The target is a bacterial carboxymuconolactone decarboxylase-like domain-containing protein: MRMHPVPGRFRAYGPCMTTFQVPQRMNFSAVSPQVFKAVLALDAASREGLDPVLLELVQIRASQINRCAYCIDYHTGDARKAGELEDRIYQLSAWEESSLFTEKERAALALTEAVTLLPEGVSDAVYEEAERHFEEKELAQLIALVFTVNAWNRMNVTTRKTPGTP

The starting design is a minibinder of 82 residues: NEEIEEYRSYILRALKVLKRVAAKHGIERDPRSVAVERAFAGYDIDSYDDSDFEEDEDDPQLFVDQLEVKLLLAYRELKRLQ

The predicted pose of the binder on its target:
Amino acid sequence: MRMHPVPGRFRAYGPCMTTFQVPQRMNFSAVSPQVFKAVLALDAASREGLDPVLLELVQIRASQINRCAYCIDYHTGDARKAGELEDRIYQLSAWEESSLFTEKERAALALTEAVTLLPEGVSDAVYEEAERHFEEKELAQLIALVFTVNAWNRMNVTTRKTPGTP
Amino acid sequence: NEEIEEYRSYILRALKVLKRVAAKHGIERDPRSVAVERAFAGYDIDSYDDSDFEEDEDDPQLFVDQLEVKLLLAYRELKRLQ
């Protein structure tokens, strides 16, 4: 198959400054485009009705836990473009110790961690705190956003998707 | 902006090929790719050079699916730049 690649917002690392290469294992979207399209549709649906600032924090945090370099780059890029403060991004992985996040944001981050890690389940305390800050439809969207970004994380980590590429 | 024009040109070329190949083989298109086409209804897509998007005769369904992914990704990036 011969198709011109999607134009990149790709950020080239300068020569001499980046010598280590992490080759991609598979171009997932070329091999399984039907599955990829389904995840794109899920992603679009999961974002409806959520505050854009909140949704980027959630996606960054899940991506940090899952150690997805591609997803961290993608979502921190979006957050900074939208005007997110660098200190909030820097402290996000330690949000429990930080005064930079609202009670609503802290509730979403706690839920994000519980759903992402799952060995301890999602406790009543975490769920009930989320219920205090999110109406039922909004909470359903938040839950969906979390498991959707986890699906992206798993796809990209497994195939070693190169950060900064389309 | 140069980036925006690059994505717009890519989308229009992809749409030209996608419409032709899907119609030729009777392939149903993803509703989201149809929605992108409607967003670009004011453009003359026939005037665009689509030589970058040569059909692979071996599996037209796979070709359409792959091209739809590329179209949707390009449109997403265009929106992120605007």

The site includes the target's N-terminal loop, Met1 to Arg9, and a helical surface where Pro33, Phe36, Leu40 and Ala41 surround the charged Lys37. Target Tyr74, Asp78 and Lys81 form a more polar patch. The binder meets all three regions with helix 3, supported by helices 1 and 2.

Nothing here is measured: structures and binding outcomes alike are computational predictions. Each mutant carries substitutions in the binder and is compared with the template, the best design so far.

Does p.Lys70Gln, which replaces a helix 3 lysine lying against target Met3 and Val6, strengthen binding? Yes, predicted binding is stronger, and this mutant becomes the template. Gln70 has no steady partner in this model, while binder Asp30 gains contact with target Lys37. Removing a charge from beside nonpolar side chains may be what helps.

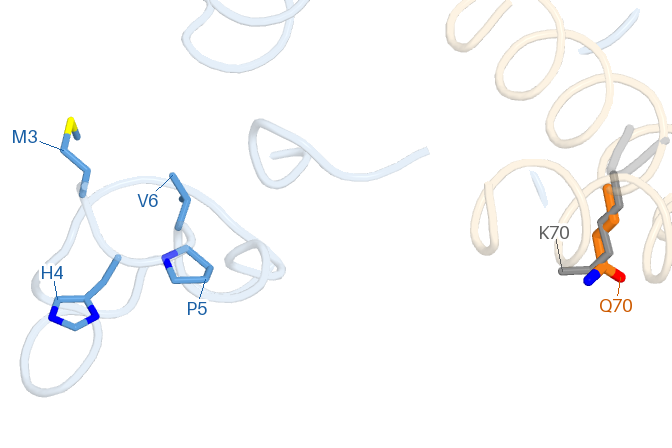
The p.Lys70Gln substitution, with the old side chain in gray, the new one in orange, and target Met3, His4, Pro5 and Val6 in blue. Each close-up shows one of several predicted models, with close polar atoms joined by dashes; only those that persist from model to model count as bonds in the text.

In binder helix 3, Asp65 and Glu68 both form salt bridges with target Lys37, and Asp65 also touches target Pro33 and hydrogen-bonds to Gln34. How does p.Asp65Asn + p.Glu68Ala alter recognition of the target? Predicted recognition becomes far worse, so the template stays. The mutant cannot be placed reliably on the target. Charge pairing with Lys37 probably anchors the helix, though the effects of the two substitutions cannot be separated.

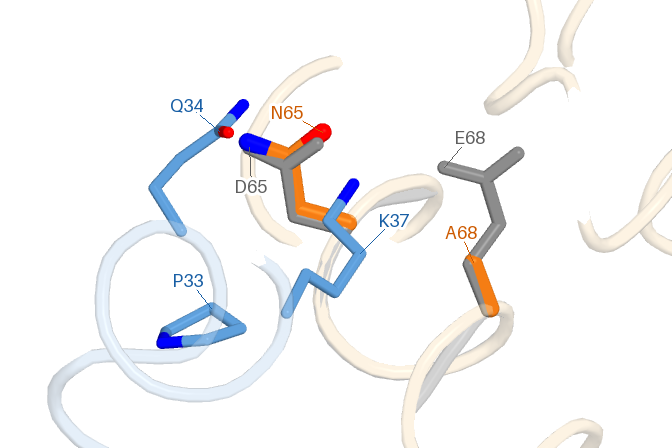
The p.Asp65Asn + p.Glu68Ala mutant laid onto the template's pose, beside target Pro33, Gln34 and Lys37.

Is p.Arg32Ile, at a helix 2 position resting against target Ala41, predicted to improve on the template? No, it is a step backward and is dropped. Ile32 still touches Ala41, but binder Asp30 loses contact with target Lys37. Isoleucine's side chain cannot hydrogen-bond to the target backbone, as arginine does in the starting model, which may be its drawback.

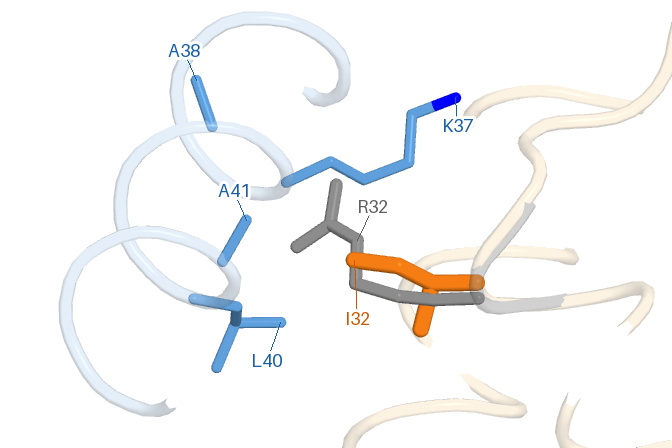
The p.Arg32Ile substitution beside target Lys37, Ala38, Leu40 and Ala41.

Asp30, in a binder loop, leans on target Lys37. Does p.Asp30Glu strengthen binding? No, computed binding gets weaker, and aspartate stays. Glu30 only grazes Lys37. Since the charge is unchanged, the extra methylene probably puts the carboxylate in a less useful place.

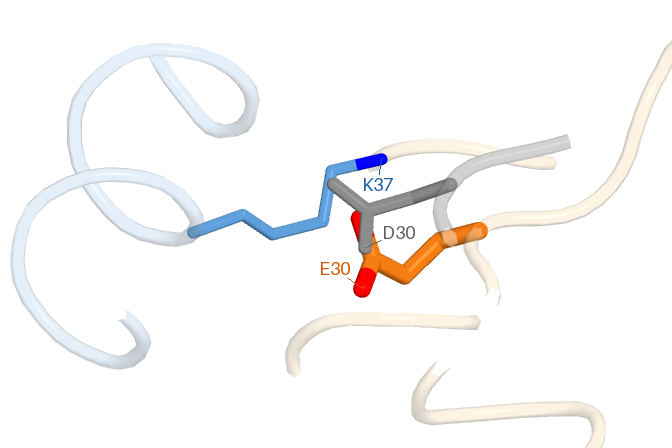
The p.Asp30Glu substitution beside target Lys37.

In the template, Tyr7 of helix 1 just brushes target Pro166, while Leu73 of helix 3 sits against target Phe36. How does p.Tyr7Leu + p.Leu73Val alter recognition? Modelled recognition improves, and both substitutions enter the template. Leu7 meets target Pro7, and Val73 keeps Phe36 while adding target Val6 and Pro166. Smaller nonpolar side chains may let the surfaces settle together, but this mutant alone cannot show which substitution matters.

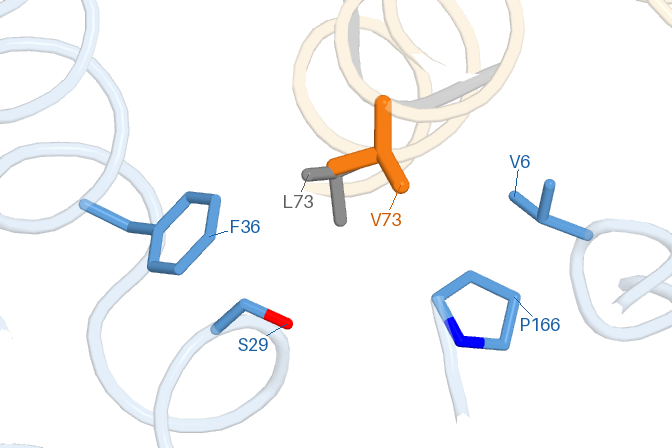
The p.Leu73Val substitution among target Val6, Ser29, Phe36 and Pro166.

Leu72, in binder helix 3, lies against target Lys37 and Leu40. Would you expect p.Leu72Trp to be an improvement? It is predicted to be a large step backward, so leucine stays. Trp72 keeps only Leu40. Binder Arg32 gains contact with target Leu40, and binder Lys79 a backbone hydrogen bond to target Lys81, but binder Asp65 and Val73 lose their packing against target Gln34 and Phe36, respectively. The bulky indole probably disturbs how the helix sits.

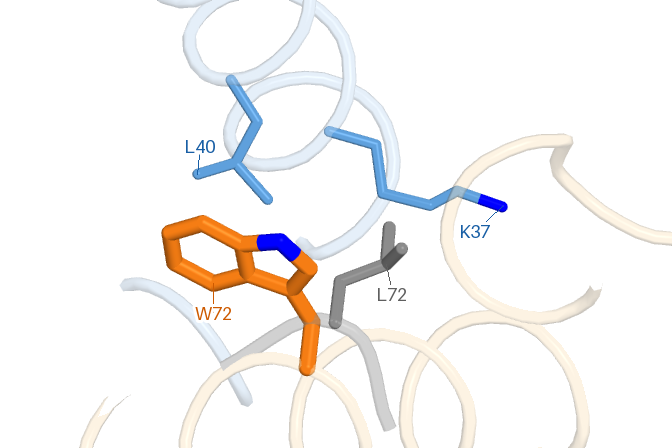
The p.Leu72Trp substitution beside target Lys37 and Leu40.

Arg80, near the end of binder helix 3, rests on target Tyr74, hydrogen-bonds to its backbone and forms a salt bridge with target Asp78, close to the like-charged target Lys81. Does p.Arg80Gln strengthen binding? No, predicted binding weakens, and arginine is kept. Gln80 merely skims target Arg9, Tyr74 and Asp78. Binder Glu77 replaces binder Arg76 as a hydrogen-bond partner of Tyr74, and binder Val73 loses target Phe36 and Pro166. The salt bridge seems to be worth more than relief from nearby positive charge.

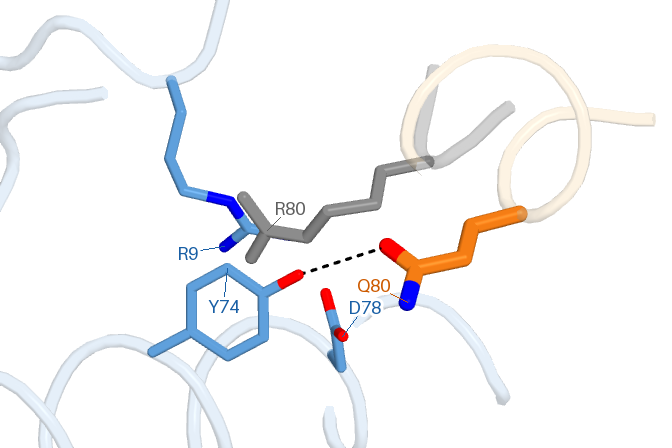
The p.Arg80Gln substitution near target Arg9, Tyr74 and Asp78.

In the current template, Arg32 touches target Ala41 and hydrogen-bonds to the backbone of target Lys37. What does p.Arg32Gln do to recognition? Recognition is predicted to improve, and the substitution is carried forward. Gln32 hydrogen-bonds to the backbones of both Lys37 and Ala41 and nestles against target Leu40 and Ala41. A shorter, neutral hydrogen-bond donor appears to fit better than arginine, while offering polar contacts that isoleucine cannot.

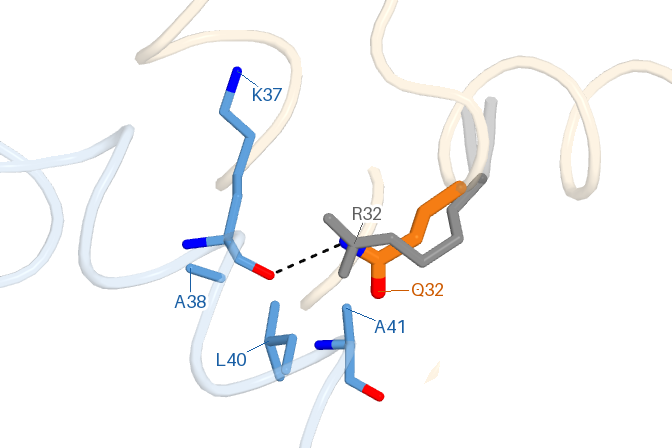
The p.Arg32Gln substitution beside target Lys37, Ala38, Leu40 and Ala41.

Is p.Arg80Tyr, which replaces the arginine holding target Tyr74 and Asp78, an improvement on the template? No, it is computed to be a step backward and is set aside. Tyr80 touches target Arg9, Asp78 and Lys81, with a backbone hydrogen bond to Lys81, but the salt bridge and the Tyr74 contacts are gone. Binder Glu77 also leaves target Pro166. As with glutamine, the missing positive charge is the likely cost.

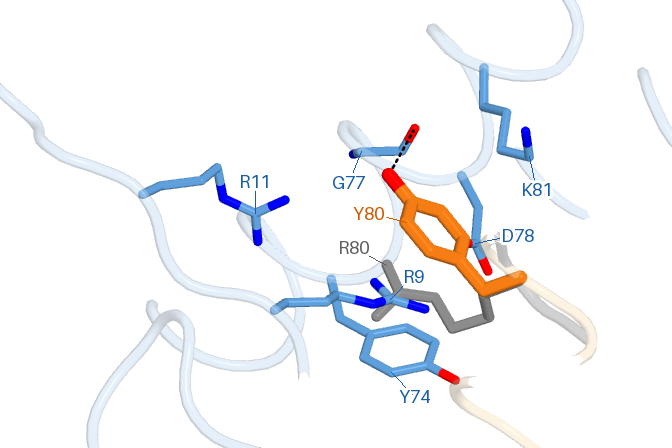
The p.Arg80Tyr substitution among target Arg9, Tyr74, Asp78 and Lys81.

Binder Gln32 bonds to the target backbone at Lys37 and Ala41 and lies against Leu40 and Ala41. How does p.Gln32Glu alter recognition? Predicted recognition worsens greatly, so glutamine stays. Glu32 hardly reaches Ala41. Binder Val73 loses target Val6 and binder Glu77 loses target Pro166, although binder Arg80 adds packing against target Asp78. Glutamate has nearly glutamine's shape, but its charged side chain cannot donate hydrogen bonds, which probably makes it a poor neighbour for backbone carbonyls.

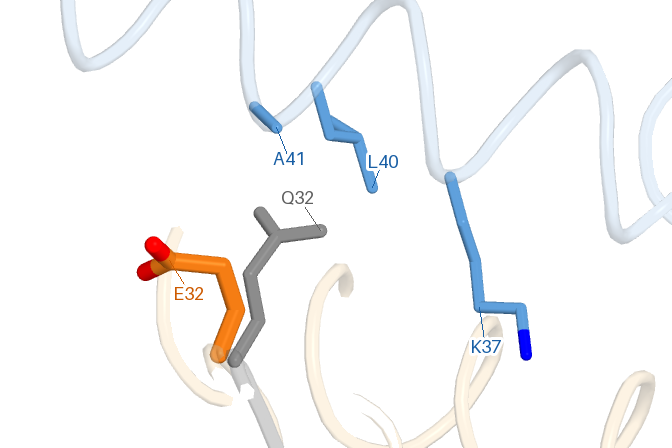
The p.Gln32Glu substitution beside target Lys37, Leu40 and Ala41.

Does p.Leu7Tyr, which restores the original residue where binder Leu7 meets target Pro7, strengthen binding? No, predicted binding stays about the same, and the template keeps leucine. Tyr7 finds no lasting partner, and binder Asp52, Asp56 and Phe63 lose their packing against target His4, Arg2 and Met3, respectively, at little apparent cost. This suggests that p.Leu73Val supplies most of the gain from the earlier pair.

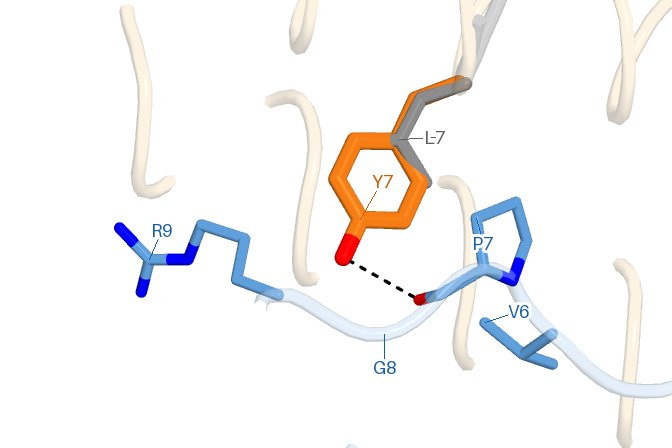
The p.Leu7Tyr substitution near target Val6, Pro7, Gly8 and Arg9.

Gln66, in binder helix 3, touches target Met3 and Pro33 and hydrogen-bonds to the backbone of target Ala30. How does p.Gln66Arg affect recognition? Modelled recognition is essentially unchanged, and the template stands. Arg66 preserves those contacts and adds packing against Ala30, while binder Asp56 no longer rests on target Arg2. Either long, hydrogen-bonding side chain seems able to do this job.

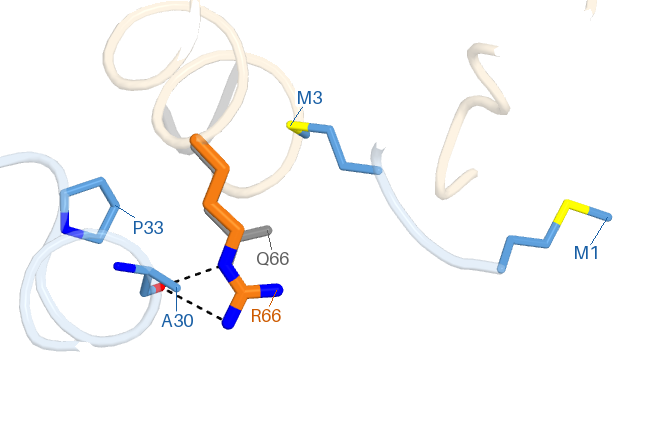
The p.Gln66Arg substitution among target Met1, Met3, Ala30 and Pro33.

Is p.Glu6Pro, at a helix 1 position touching target Pro7, predicted to be an improvement? No, the two designs are roughly equal, and glutamate remains. Pro6 makes no consistent contact with the target. The lost contact is probably minor, and proline is often tolerated near the start of a helix.

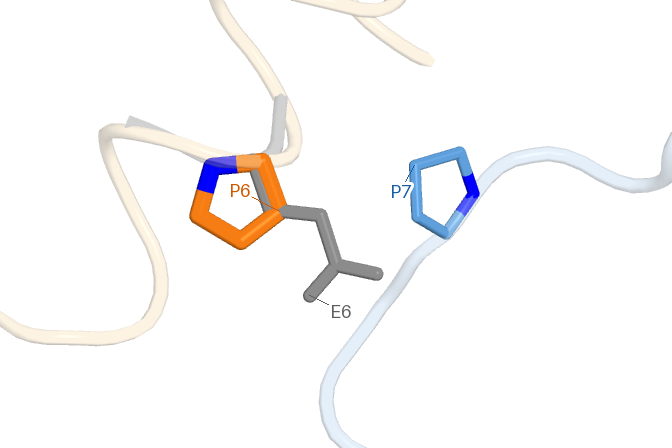
The p.Glu6Pro substitution near target Pro7.

Glu3, also in binder helix 1, lies against target Arg9. Does p.Glu3Leu strengthen binding? No, computed binding is about the same, so the substitution is not kept. Leu3 spreads across target Pro7, Gly8 and Arg9. The wider contact brings no clear benefit, perhaps because it comes at the price of a negative charge near Arg9.

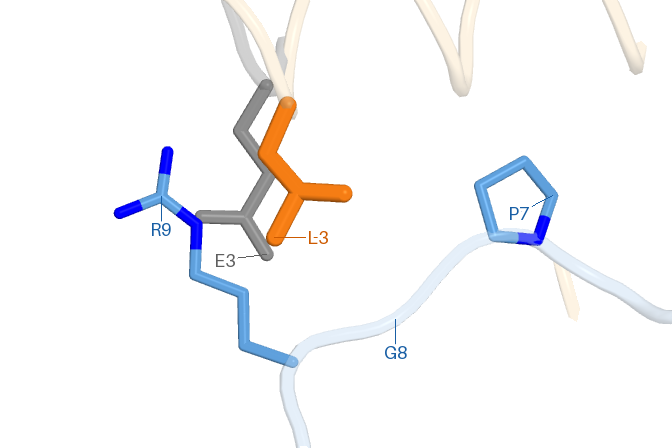
The p.Glu3Leu substitution beside target Pro7, Gly8 and Arg9.

Tyr10, in binder helix 1, lies along the target from His4 to Pro7 and hydrogen-bonds to the His4 backbone, while Leu67 in helix 3 touches target Met3. How does p.Tyr10Lys + p.Leu67Pro alter recognition? Predicted recognition is far worse, and the mutant is discarded. Neither new residue holds a steady contact, the binder shifts, and its Leu7, Asp52 and Asp56 lose their packing against the target's N-terminal loop. Losing the aromatic ring, placing proline within a helix, or both could be responsible.

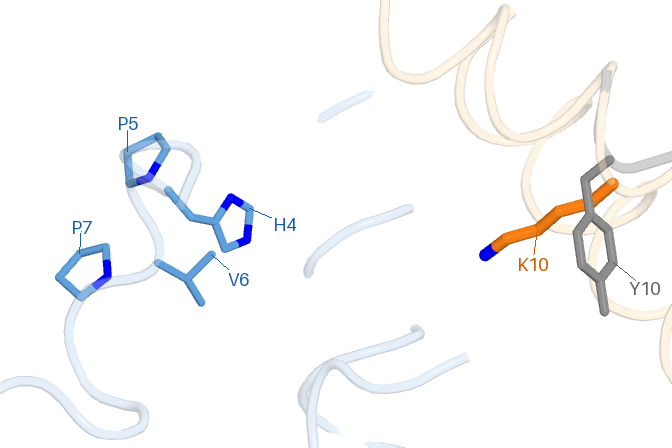
The p.Tyr10Lys substitution beside target His4, Pro5, Val6 and Pro7.

Is p.Leu72Phe, which replaces the leucine against target Lys37 and Leu40, an improvement on the template? No, the prediction is a step backward, and leucine is retained. Phe72 keeps both partners, but binder Asp30 loses Lys37, and binder Gln32 loses both its Lys37 backbone bond and its Leu40 contact. The ring probably crowds its neighbours, which fits the greater penalty for the larger tryptophan.

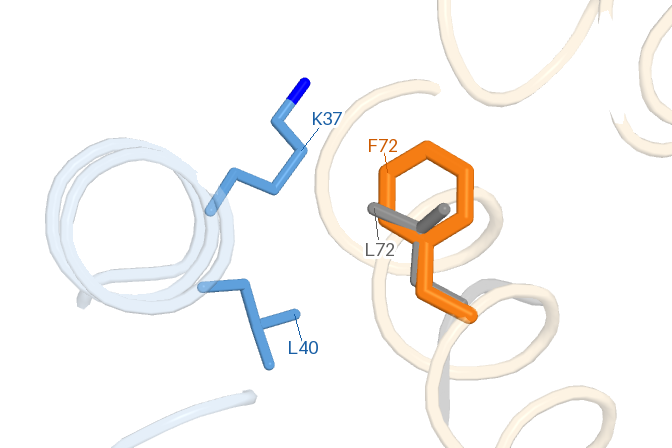
The p.Leu72Phe substitution beside target Lys37 and Leu40.

The best design overall, predicted to bind far better than the starting one, carries p.Tyr7Leu + p.Arg32Gln + p.Lys70Gln + p.Leu73Val: NEEIEELRSYILRALKVLKRVAAKHGIERDPQSVAVERAFAGYDIDSYDDSDFEEDEDDPQLFVDQLEVQLLVAYRELKRLQ

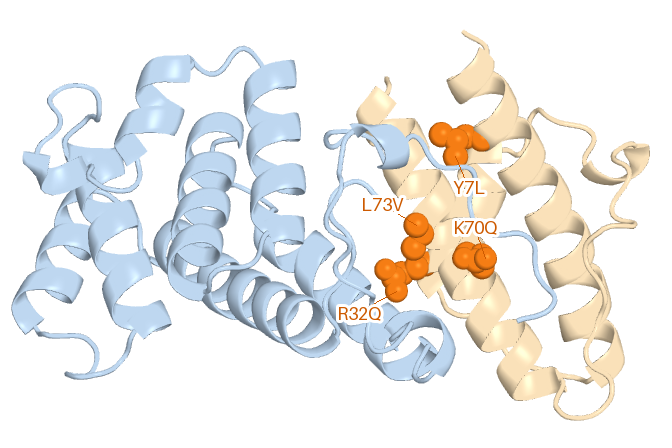
The whole final complex, with the target in pale blue, the binder in pale orange, and side chains that differ from the start as orange spheres.

Against this target, the predictions favor a helix 3 with compact nonpolar side chains: Val69 against target Pro33, Phe36 and Lys37, Leu72 against Lys37 and Leu40, and Val73 against Val6, Phe36 and Pro166. They also favor matched charges, with binder Asp65, Glu68 and the short Asp30 around target Lys37, and binder Arg80 opposite target Asp78.

Neutral glutamine is preferred at binder positions 32 and 70. Both hydrogen-bond to the target backbone in the final model, Gln32 at Lys37 and Ala41, and Gln70 at His4. Binder Tyr10 and Leu67, tested only together, appear worth keeping against the target's N-terminal loop, whereas binder positions 3, 6, 7 and 66 tolerate the alternatives tried.

The predictions disfavor aromatic bulk at binder position 72, isoleucine or glutamate at 32, a longer acid at 30, loss of the positive charge at 80, and neutralising 65 and 68 together.